Biochemist: The target is CutA1, a divalent ion tolerance protein from Dictyoglomus: MILTVVTINSLENAEKIANVLLDEKLCACVNIIPEAKSIYIWQGEKKVEMEVIMLIKTEKSKFSELVKRIRELHPYKLPEIIGIPINYGLPEYLEWIKSSLQ

The starting binder is a nanobody, numbered sequentially rather than by an antibody scheme: QVQLVESGGGLVQAGGSLRLSCAASGATDDITRMTWFRQAPGKEREFVAAVDLKIGTTTYLPSVKGRFTISRDNAKNTVYLQMSSLKPEDTAVYYCGGAVMVRGTGLNKADYWGQGTQVTVSS

Predicted complex (target, then binder):
Amino acid sequence: MILTVVTINSLENAEKIANVLLDEKLCACVNIIPEAKSIYIWQGEKKVEMEVIMLIKTEKSKFSELVKRIRELHPYKLPEIIGIPINYGLPEYLEWIKSSLQ
Amino acid sequence: QVQLVESGGGLVQAGGSLRLSCAASGATDDITRMTWFRQAPGKEREFVAAVDLKIGTTTYLPSVKGRFTISRDNAKNTVYLQMSSLKPEDTAVYYCGGAVMVRGTGLNKADYWGQGTQVTVSS
């Protein structure tokens, strides 16, 4: 099981991408955090921006196709797409994720 | 070398309509968002409408939502702003902007700019 973290420019884009991923059975669930402050250095300058975070739950076997599909839809040239292994979870919830992707 | 050329501005009476066009040419493959801005005399430039080219999402300044529509024709590499129910406060120079969104930025960013087209709304 993989938790995929994606940062994006708007809630509307996050919702559109989430619906595509669910319809194509590339993930079981997407949580959207509508407001996050991103602080980073770009080309020597400190940047502060308001962004949206997507928490995408899927199986390891789906991750490669998930990343490809997000890149096709994501408005950034270099989107933040980070996979985190889910080592522990409520067993019934993890089974639900698996069954949702069948 | 990206070139953006606006057209379709002019003089119109309040309540009237205009359609602005922004034709893009040159090395446009990296542009991911097209935006209309406007600037009235003595005021700061303001965001009007944008379209995210990959997913098609449109965003509008609240005061123009429902009156203005951004659209595109991919075959002509052209973005349009259909303006209706025009008001004297819509009087401005309208600019087309193109953005390469490497990482998220505000709605006021453009990497490429057109020369602008004047829109004047008389009462």

Where do they meet?

Structural biologist: The binder's CDR2 lies against the target's helical Glu12, Asn13, Lys16 and Ile17 and reaches His74 and Pro75. CDR3 follows the target loop through Lys77 and Leu78 and meets strand residues Tyr40, Trp42, Glu49 and Glu51. CDR1 also touches target Lys77. Every structure and binding effect here is computed, not measured.

Biochemist: What do Val100Ser and Val102Ala do in CDR3?

Structural biologist: Predicted affinity falls. In the starting design, our template, Val102 rests against target Trp42 and shares a backbone hydrogen bond with Leu78, while Val100 only grazes target Lys77. The mutant cannot be placed reliably. Alanine probably covers less of the tryptophan, though the serine may contribute to the loss.

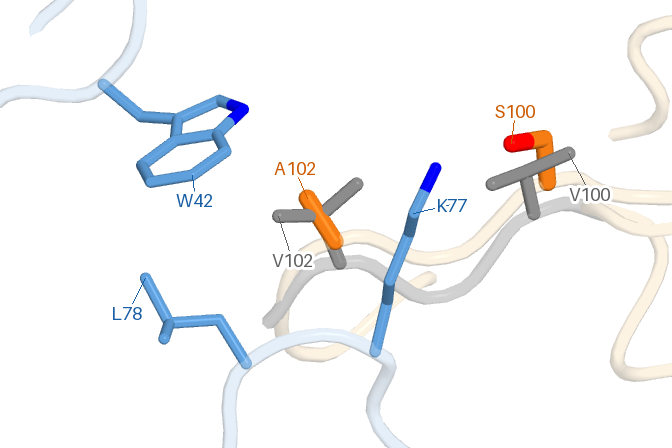
Val102Ala and Val100Ser, with old side chains gray, new ones orange, and target Trp42, Lys77 and Leu78 blue. Throughout, dashed lines are the polar contacts of just the one model drawn; a bond that most other predictions lack is treated as absent in the text.

Biochemist: And Asp30Val in CDR1 with Thr57Asn in CDR2?

Structural biologist: This mutant underperforms in silico, with no dependable pose. Asp30 forms a salt bridge with target Lys77, which valine cannot do. Thr57 fits against target Glu12 and Asn13 and hydrogen-bonds to Asn13 and Lys16. Asparagine is also polar, but its shape may suit that spot less well.

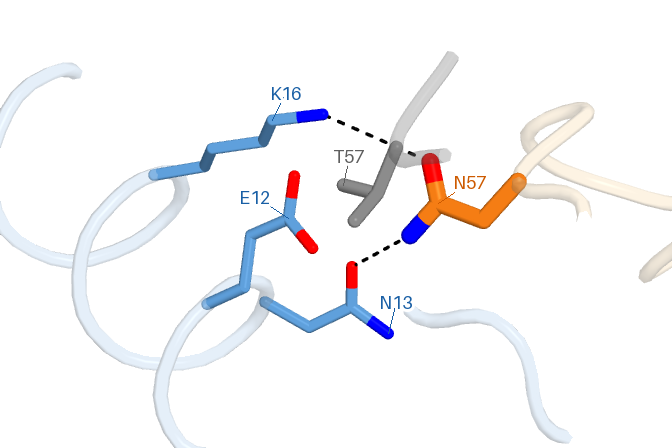
Thr57Asn beside target Glu12, Asn13 and Lys16.

Biochemist: What about Lys54Asn in CDR2 with Met101Ile in CDR3?

Structural biologist: Computed binding goes up, and this becomes the template. Lys54 hydrogen-bonds to the target backbone at Arg71 and His74; the shorter asparagine keeps the His74 bond and leans on target Leu73. Ile101 gives up methionine's packing with target Asn9 and Pro75 but retains Tyr76 and the backbone bond to Lys77. Binder Thr32 and Ile55 gain contact with target Lys77 and Leu73, respectively, while binder Arg103 loses its salt bridge to target Glu80. Shorter side chains may let the loops settle better, but neither change is isolated.

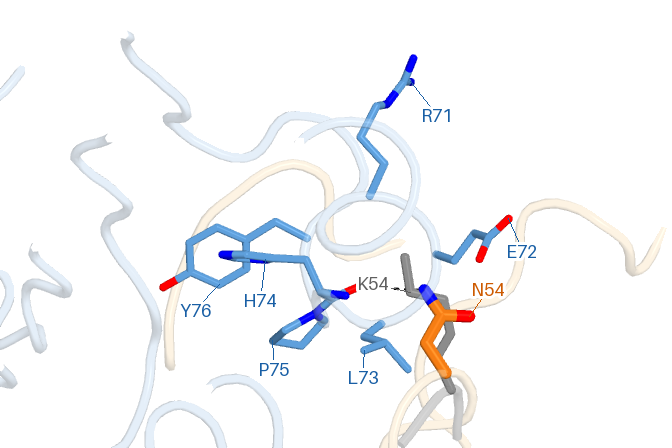
Lys54Asn along the target stretch from Arg71 to Tyr76.

Biochemist: How do Ile101Val and Gly106Asn fare in CDR3?

Structural biologist: They outperform the template in silico, and both carry forward. Valine keeps the same packing with target Tyr76 and backbone bond to Lys77. Binder position 106 has no lasting contact either way, and Ile55 lets go of target Leu73. These contacts don't explain the gain.

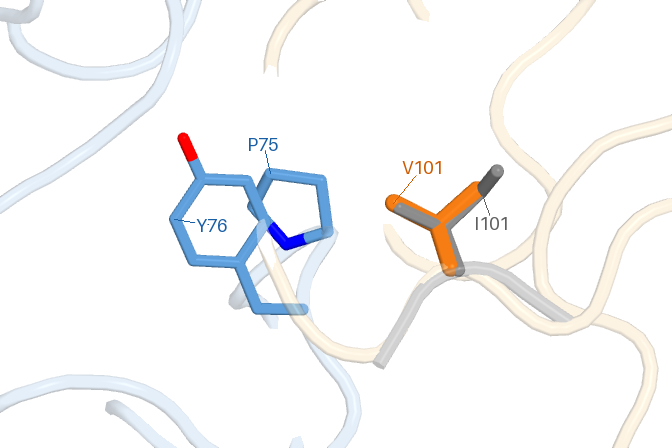
Ile101Val near target Pro75 and Tyr76.

Biochemist: And Gly56Leu in CDR2 with Arg103Gln in CDR3?

Structural biologist: Predicted affinity falls sharply, and no reliable pose emerges. Gly56 merely brushes target Lys16, whereas Arg103 lies against target Tyr40 and Tyr76 and pairs with Glu51. Shorter, neutral glutamine cannot form that salt bridge, a plausible cause, although leucine could also strain CDR2.

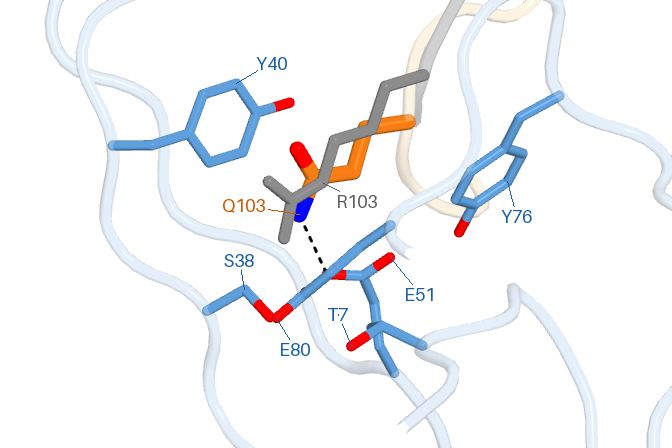
Arg103Gln among target Tyr40, Glu51, Tyr76 and Glu80.

Biochemist: What happens with Thr32Ile in CDR1 and Asp52Glu in CDR2?

Structural biologist: The pair is predicted to be severely damaging. Position 32 trades packing against target Lys77 for glancing contact with Pro75 and Tyr76. Where Asp52 rests on target Pro75, the longer glutamate hydrogen-bonds to Asn9 and Asn13. However, backbone bonds vanish from binder Val102 to target Lys77 and Leu78, and from binder Thr105 to target Glu49. The new contacts seem not to repay that loosening of CDR3.

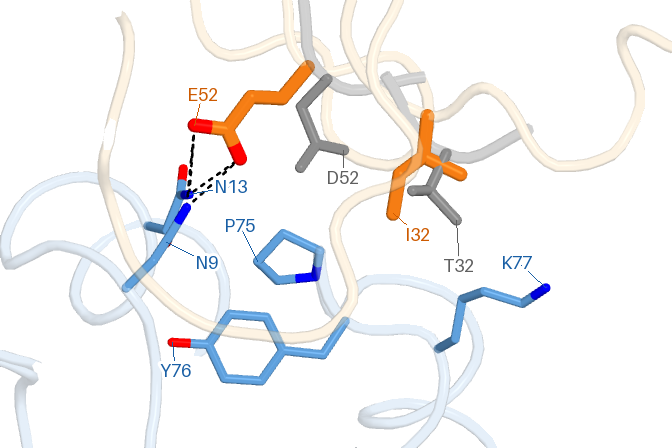
Asp52Glu and Thr32Ile with target Asn9, Asn13, Pro75, Tyr76 and Lys77.

Biochemist: What about Gly56Asn and Thr58Ala in CDR2?

Structural biologist: Predicted affinity rises, so both join the template. Before and after, position 56 only skims target Lys16, and position 58 target Glu12. The contacts offer no explanation.

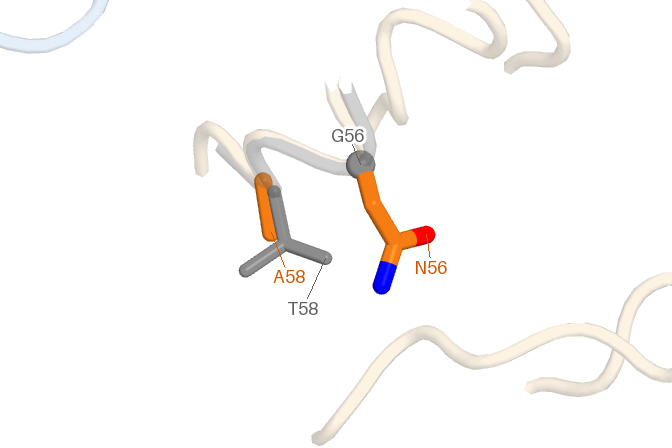
Gly56Asn and Thr58Ala, with no target residue near enough to draw.

Biochemist: And Ile55Leu in CDR2 with Gly104Asn in CDR3?

Structural biologist: Computed binding goes down steeply. Leucine keeps isoleucine's contacts with target Asn13, Lys16 and Ile17, adding Leu73 and a backbone hydrogen bond to Lys16. Asn104 presses on target Tyr76, which glycine hardly reaches. Yet binder Asp52 leaves target Pro75, and binder Thr105 loses its backbone bond to target Glu49. A side chain at 104 may displace its neighbour.

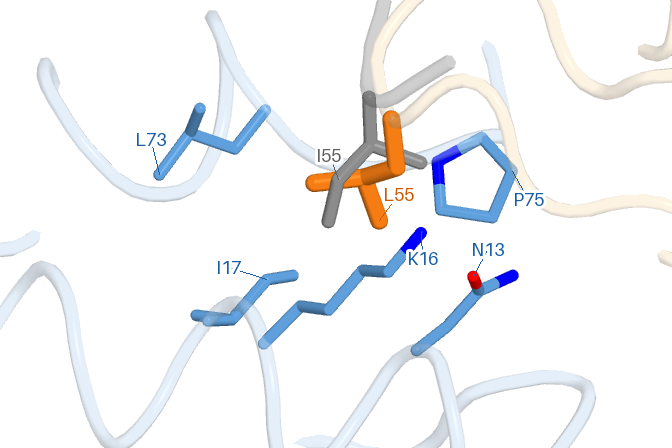
Ile55Leu with target Asn13, Lys16, Ile17, Leu73 and Pro75.

Biochemist: How does Thr32Ile do alongside Asp52Asn?

Structural biologist: It underperforms badly in silico, leaving the pose uncertain. In this template, Thr32 sits against target Lys77, and Asp52 hydrogen-bonds to target Asn9 and Asn13 while touching Pro75. Asparagine keeps the size but loses the charge and swaps an acceptor for a donor, which could upset those bonds. Isoleucine may share the blame.

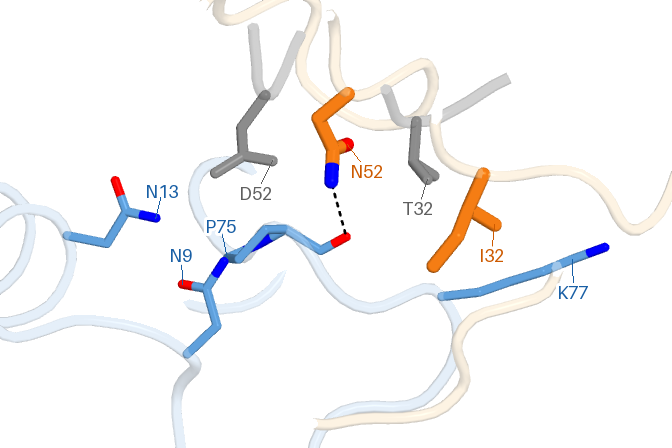
Asp52Asn and Thr32Ile near target Asn9, Asn13, Pro75 and Lys77.

Biochemist: What of Asn56Glu with Arg103Tyr?

Structural biologist: Predicted affinity falls. Position 56 still just brushes target Lys16. Arg103 in this template pairs with both target Glu51 and Glu80. Tyrosine keeps the packing with target Tyr40 and Tyr76, adds Trp42 and hydrogen-bonds to Glu51, but makes no salt bridge. Aromatic contact apparently cannot replace everything arginine offers, though the new glutamate may matter too.

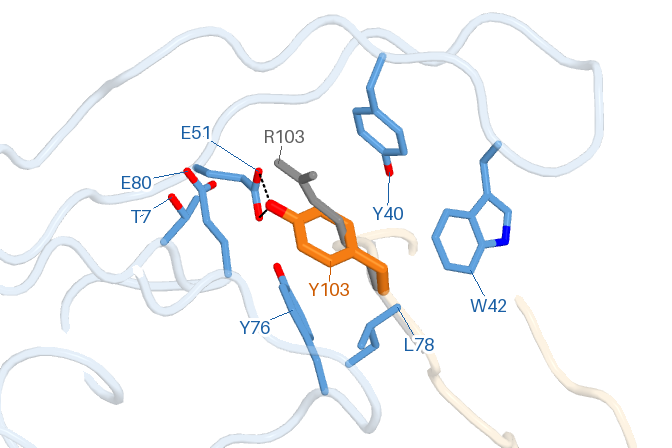
Arg103Tyr among target Tyr40, Trp42, Glu51, Tyr76 and Glu80.

Biochemist: And Thr32His with Thr105Glu in CDR3?

Structural biologist: These changes are predicted to be highly damaging, with no trustworthy pose. Thr105 touches target Asn9 and hydrogen-bonds to Glu49 through both backbone and side chain. Glutamate would bring a negative charge beside that acid, so repulsion is plausible. Histidine could also disturb position 32's fit against target Lys77.

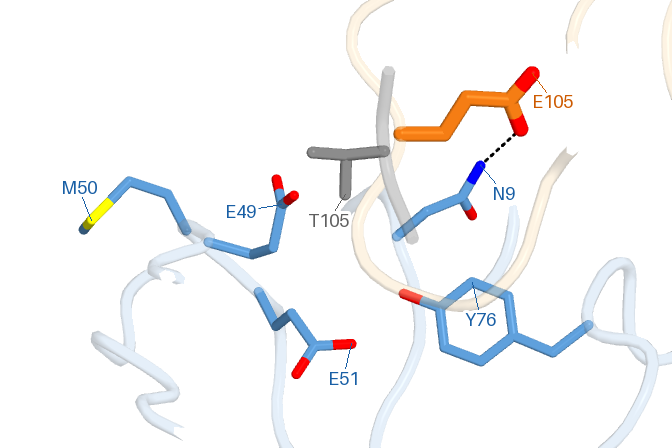
Thr105Glu beside target Asn9, Glu49, Met50, Glu51 and Tyr76.

Biochemist: What do Thr57Arg and Gly104Lys give?

Structural biologist: Computed binding goes far down, and the mutant's placement is unresolved. Thr57 fits against the target helix at Glu12, Asn13 and Lys16, while Gly104 skims target Asn9, Tyr40, Glu49 and Tyr76. Long side chains may crowd both places despite the nearby acids.

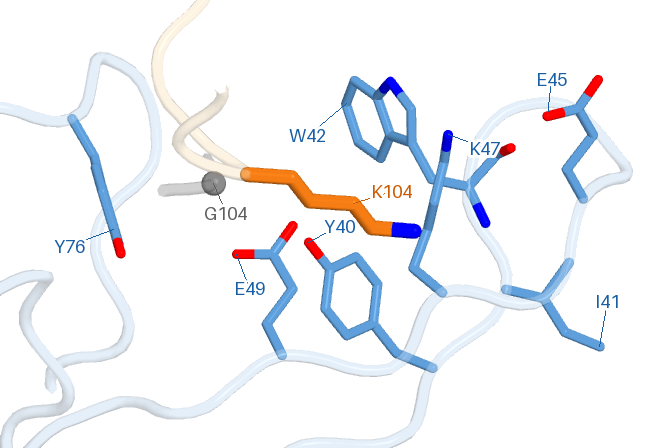
Gly104Lys laid onto the template's pose, near target Tyr40, Trp42, Glu49 and Tyr76.

Biochemist: How about Thr32Ile with Gly104Thr?

Structural biologist: The mutant greatly underperforms in silico and has no convincing pose. Isoleucine removes the hydroxyl beside target Lys77, and threonine adds a branched side chain where glycine passes target Tyr40, Glu49 and Tyr76. CDR3 may need glycine's smallness or flexibility, but Thr32Ile also recurs in poorly performing mutants.

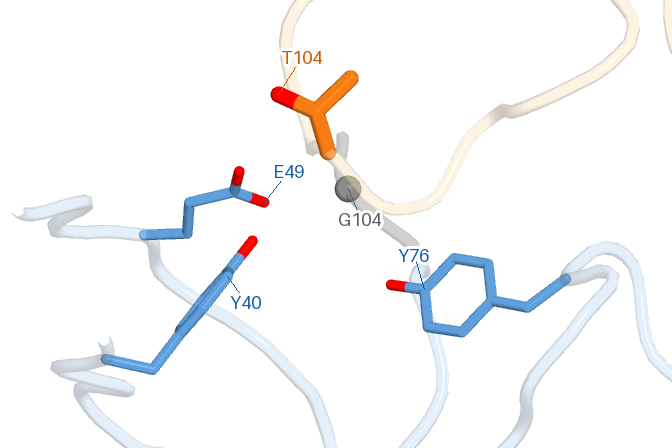
Gly104Thr laid onto the template's pose, with target Tyr40, Glu49 and Tyr76.

Biochemist: And Asp30Trp with Asn54Glu?

Structural biologist: Predicted affinity falls a long way, and the new contacts are uncertain. Tryptophan cannot keep Asp30's salt bridge to target Lys77. Glutamate's side chain, unlike asparagine's or lysine's, cannot donate a hydrogen bond, so position 54 probably loses its hold on the backbone of target His74.

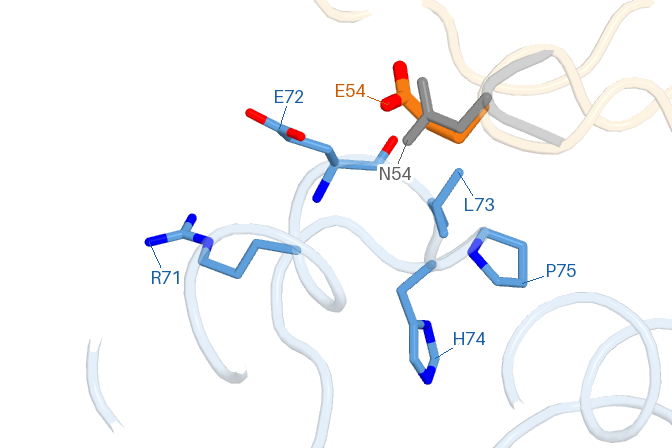
Asn54Glu laid onto the template's pose, beside target Arg71 through Pro75.

Biochemist: What happens with Asp52Trp and Arg103His?

Structural biologist: Together they are predicted to be very damaging, and no pose is well supported. Tryptophan is probably too bulky for aspartate's place by target Asn9, Asn13 and Pro75. Histidine, short and mostly neutral, is unlikely to bridge target Glu51 and Glu80 as arginine does.

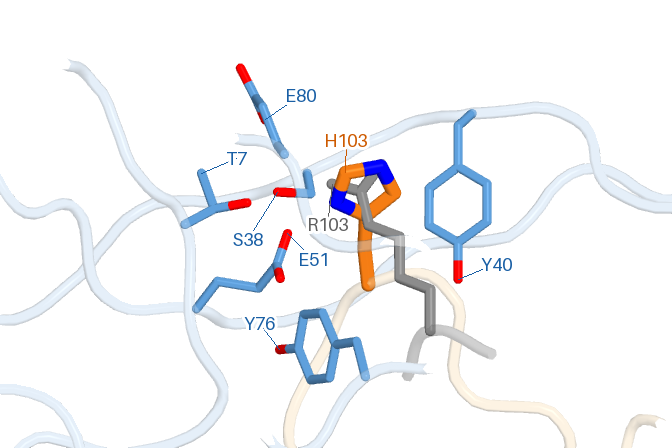
Arg103His among target Tyr40, Glu51, Tyr76 and Glu80.

Biochemist: What about Thr32Gln and Asn56Tyr?

Structural biologist: Computed binding goes down. Glutamine keeps threonine's contact with target Lys77 and adds Pro75, while position 56 stays on the fringe of target Lys16. Binder Asp52 loses target Pro75, and binder Ile55 exchanges target Ile17 for Leu73. The larger residue at 32 may be nudging CDR2 aside.

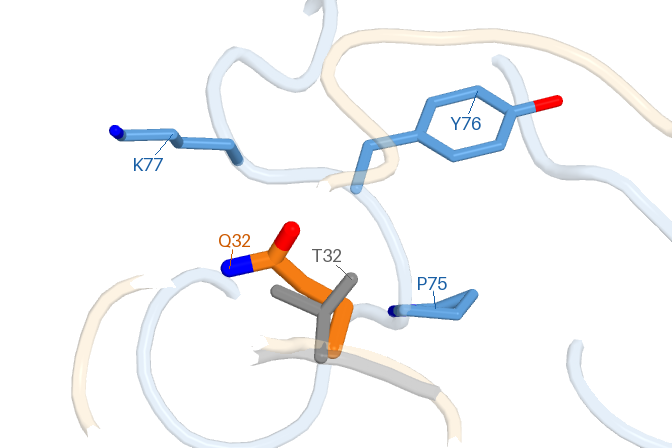
Thr32Gln near target Pro75, Tyr76 and Lys77.

Biochemist: And Asp52Asn with Thr57Gln?

Structural biologist: Predicted affinity falls steeply, and the pose shifts. Asn52 hydrogen-bonds to the backbone of target Pro75 instead of to Asn9 and Asn13. Of threonine's contacts, Gln57 keeps only the bond to target Asn13. Some contacts form elsewhere, but binder Asp30 loses its salt bridge to target Lys77. The original pair seems to hold CDR2 in register.

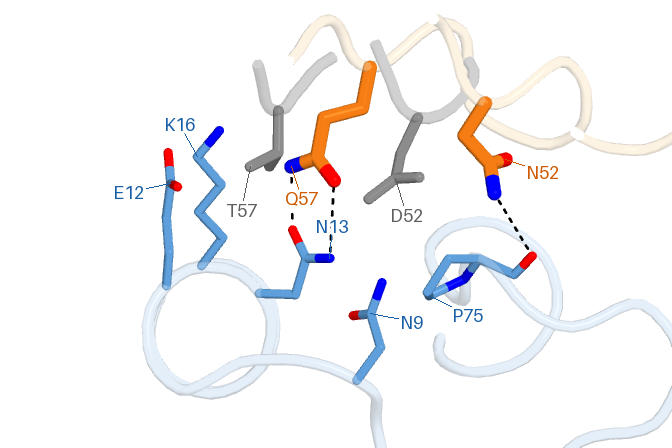
Thr57Gln and Asp52Asn with target Asn9, Glu12, Asn13, Lys16 and Pro75.

Biochemist: How do Asp52Tyr and Arg103Lys fare?

Structural biologist: They underperform in silico by a wide margin. Tyrosine retains target Asn9 and Pro75 but loses aspartate's bond to Asn13. Lysine lies against target Tyr40 and Trp42, without arginine's salt bridges or Tyr76 contact. Binder Thr57 and Thr105 also lose hydrogen bonds to target Lys16 and Glu49, respectively. Positive charge alone may not replace arginine's broad, flat guanidinium group, though the tyrosine confounds the comparison.

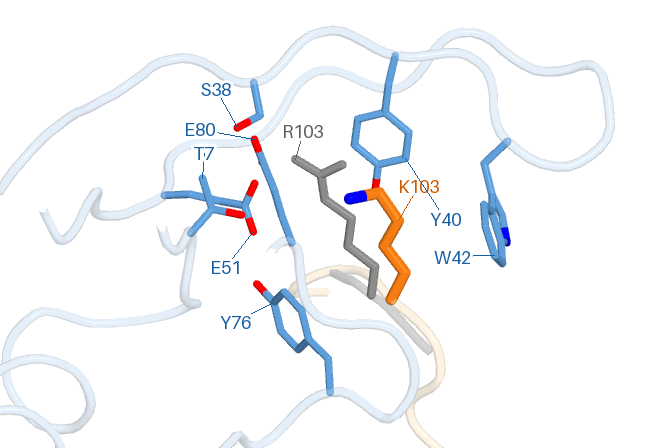
Arg103Lys among target Tyr40, Trp42, Glu51, Tyr76 and Glu80.

Biochemist: Which design comes out best overall?

Structural biologist: The template carrying Lys54Asn, Gly56Asn, Thr58Ala, Met101Val and Gly106Asn. It far outperforms the start in silico, with moderate confidence in its predicted interface. Its sequence is: QVQLVESGGGLVQAGGSLRLSCAASGATDDITRMTWFRQAPGKEREFVAAVDLNINTATYLPSVKGRFTISRDNAKNTVYLQMSSLKPEDTAVYYCGGAVVVRGTNLNKADYWGQGTQVTVSS

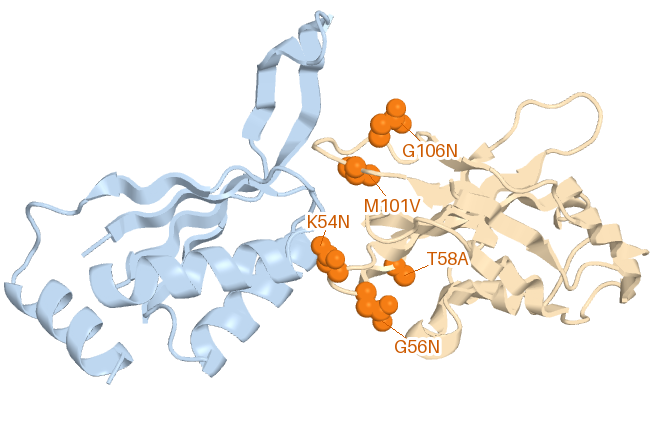
The whole final complex, target pale blue and binder pale orange, with side chains that differ from the start as orange spheres.

Biochemist: So what does this target want from a binder?

Structural biologist: The changes come in pairs, so individual preferences are inferences. In CDR3, the predictions favor compact hydrophobic residues at 101 and 102, with backbone bonds to the target's Lys77 and Leu78 segment and enough bulk at 102 to cover Trp42. They favor arginine at 103 for target Tyr40, Tyr76, Glu51 and Glu80, glycine at 104, and threonine at 105 for target Glu49.

In CDR1 they favor Asp30 and Thr32 around target Lys77. In CDR2 they favor short polar Asp52 and Thr57 near target Asn13, Ile55 against that helix, and a short hydrogen-bond donor at 54 for the backbone of target His74. Binder Asn56, Ala58 and Asn106 accompany gains without a clear contact role.

The predictions argue against removing the binder's charges at 30, 52 or 103, adding acids at 54 or 105, enlarging 32, 52, 57 or 104, and gaining side-chain packing at the expense of CDR3's backbone hydrogen bonds.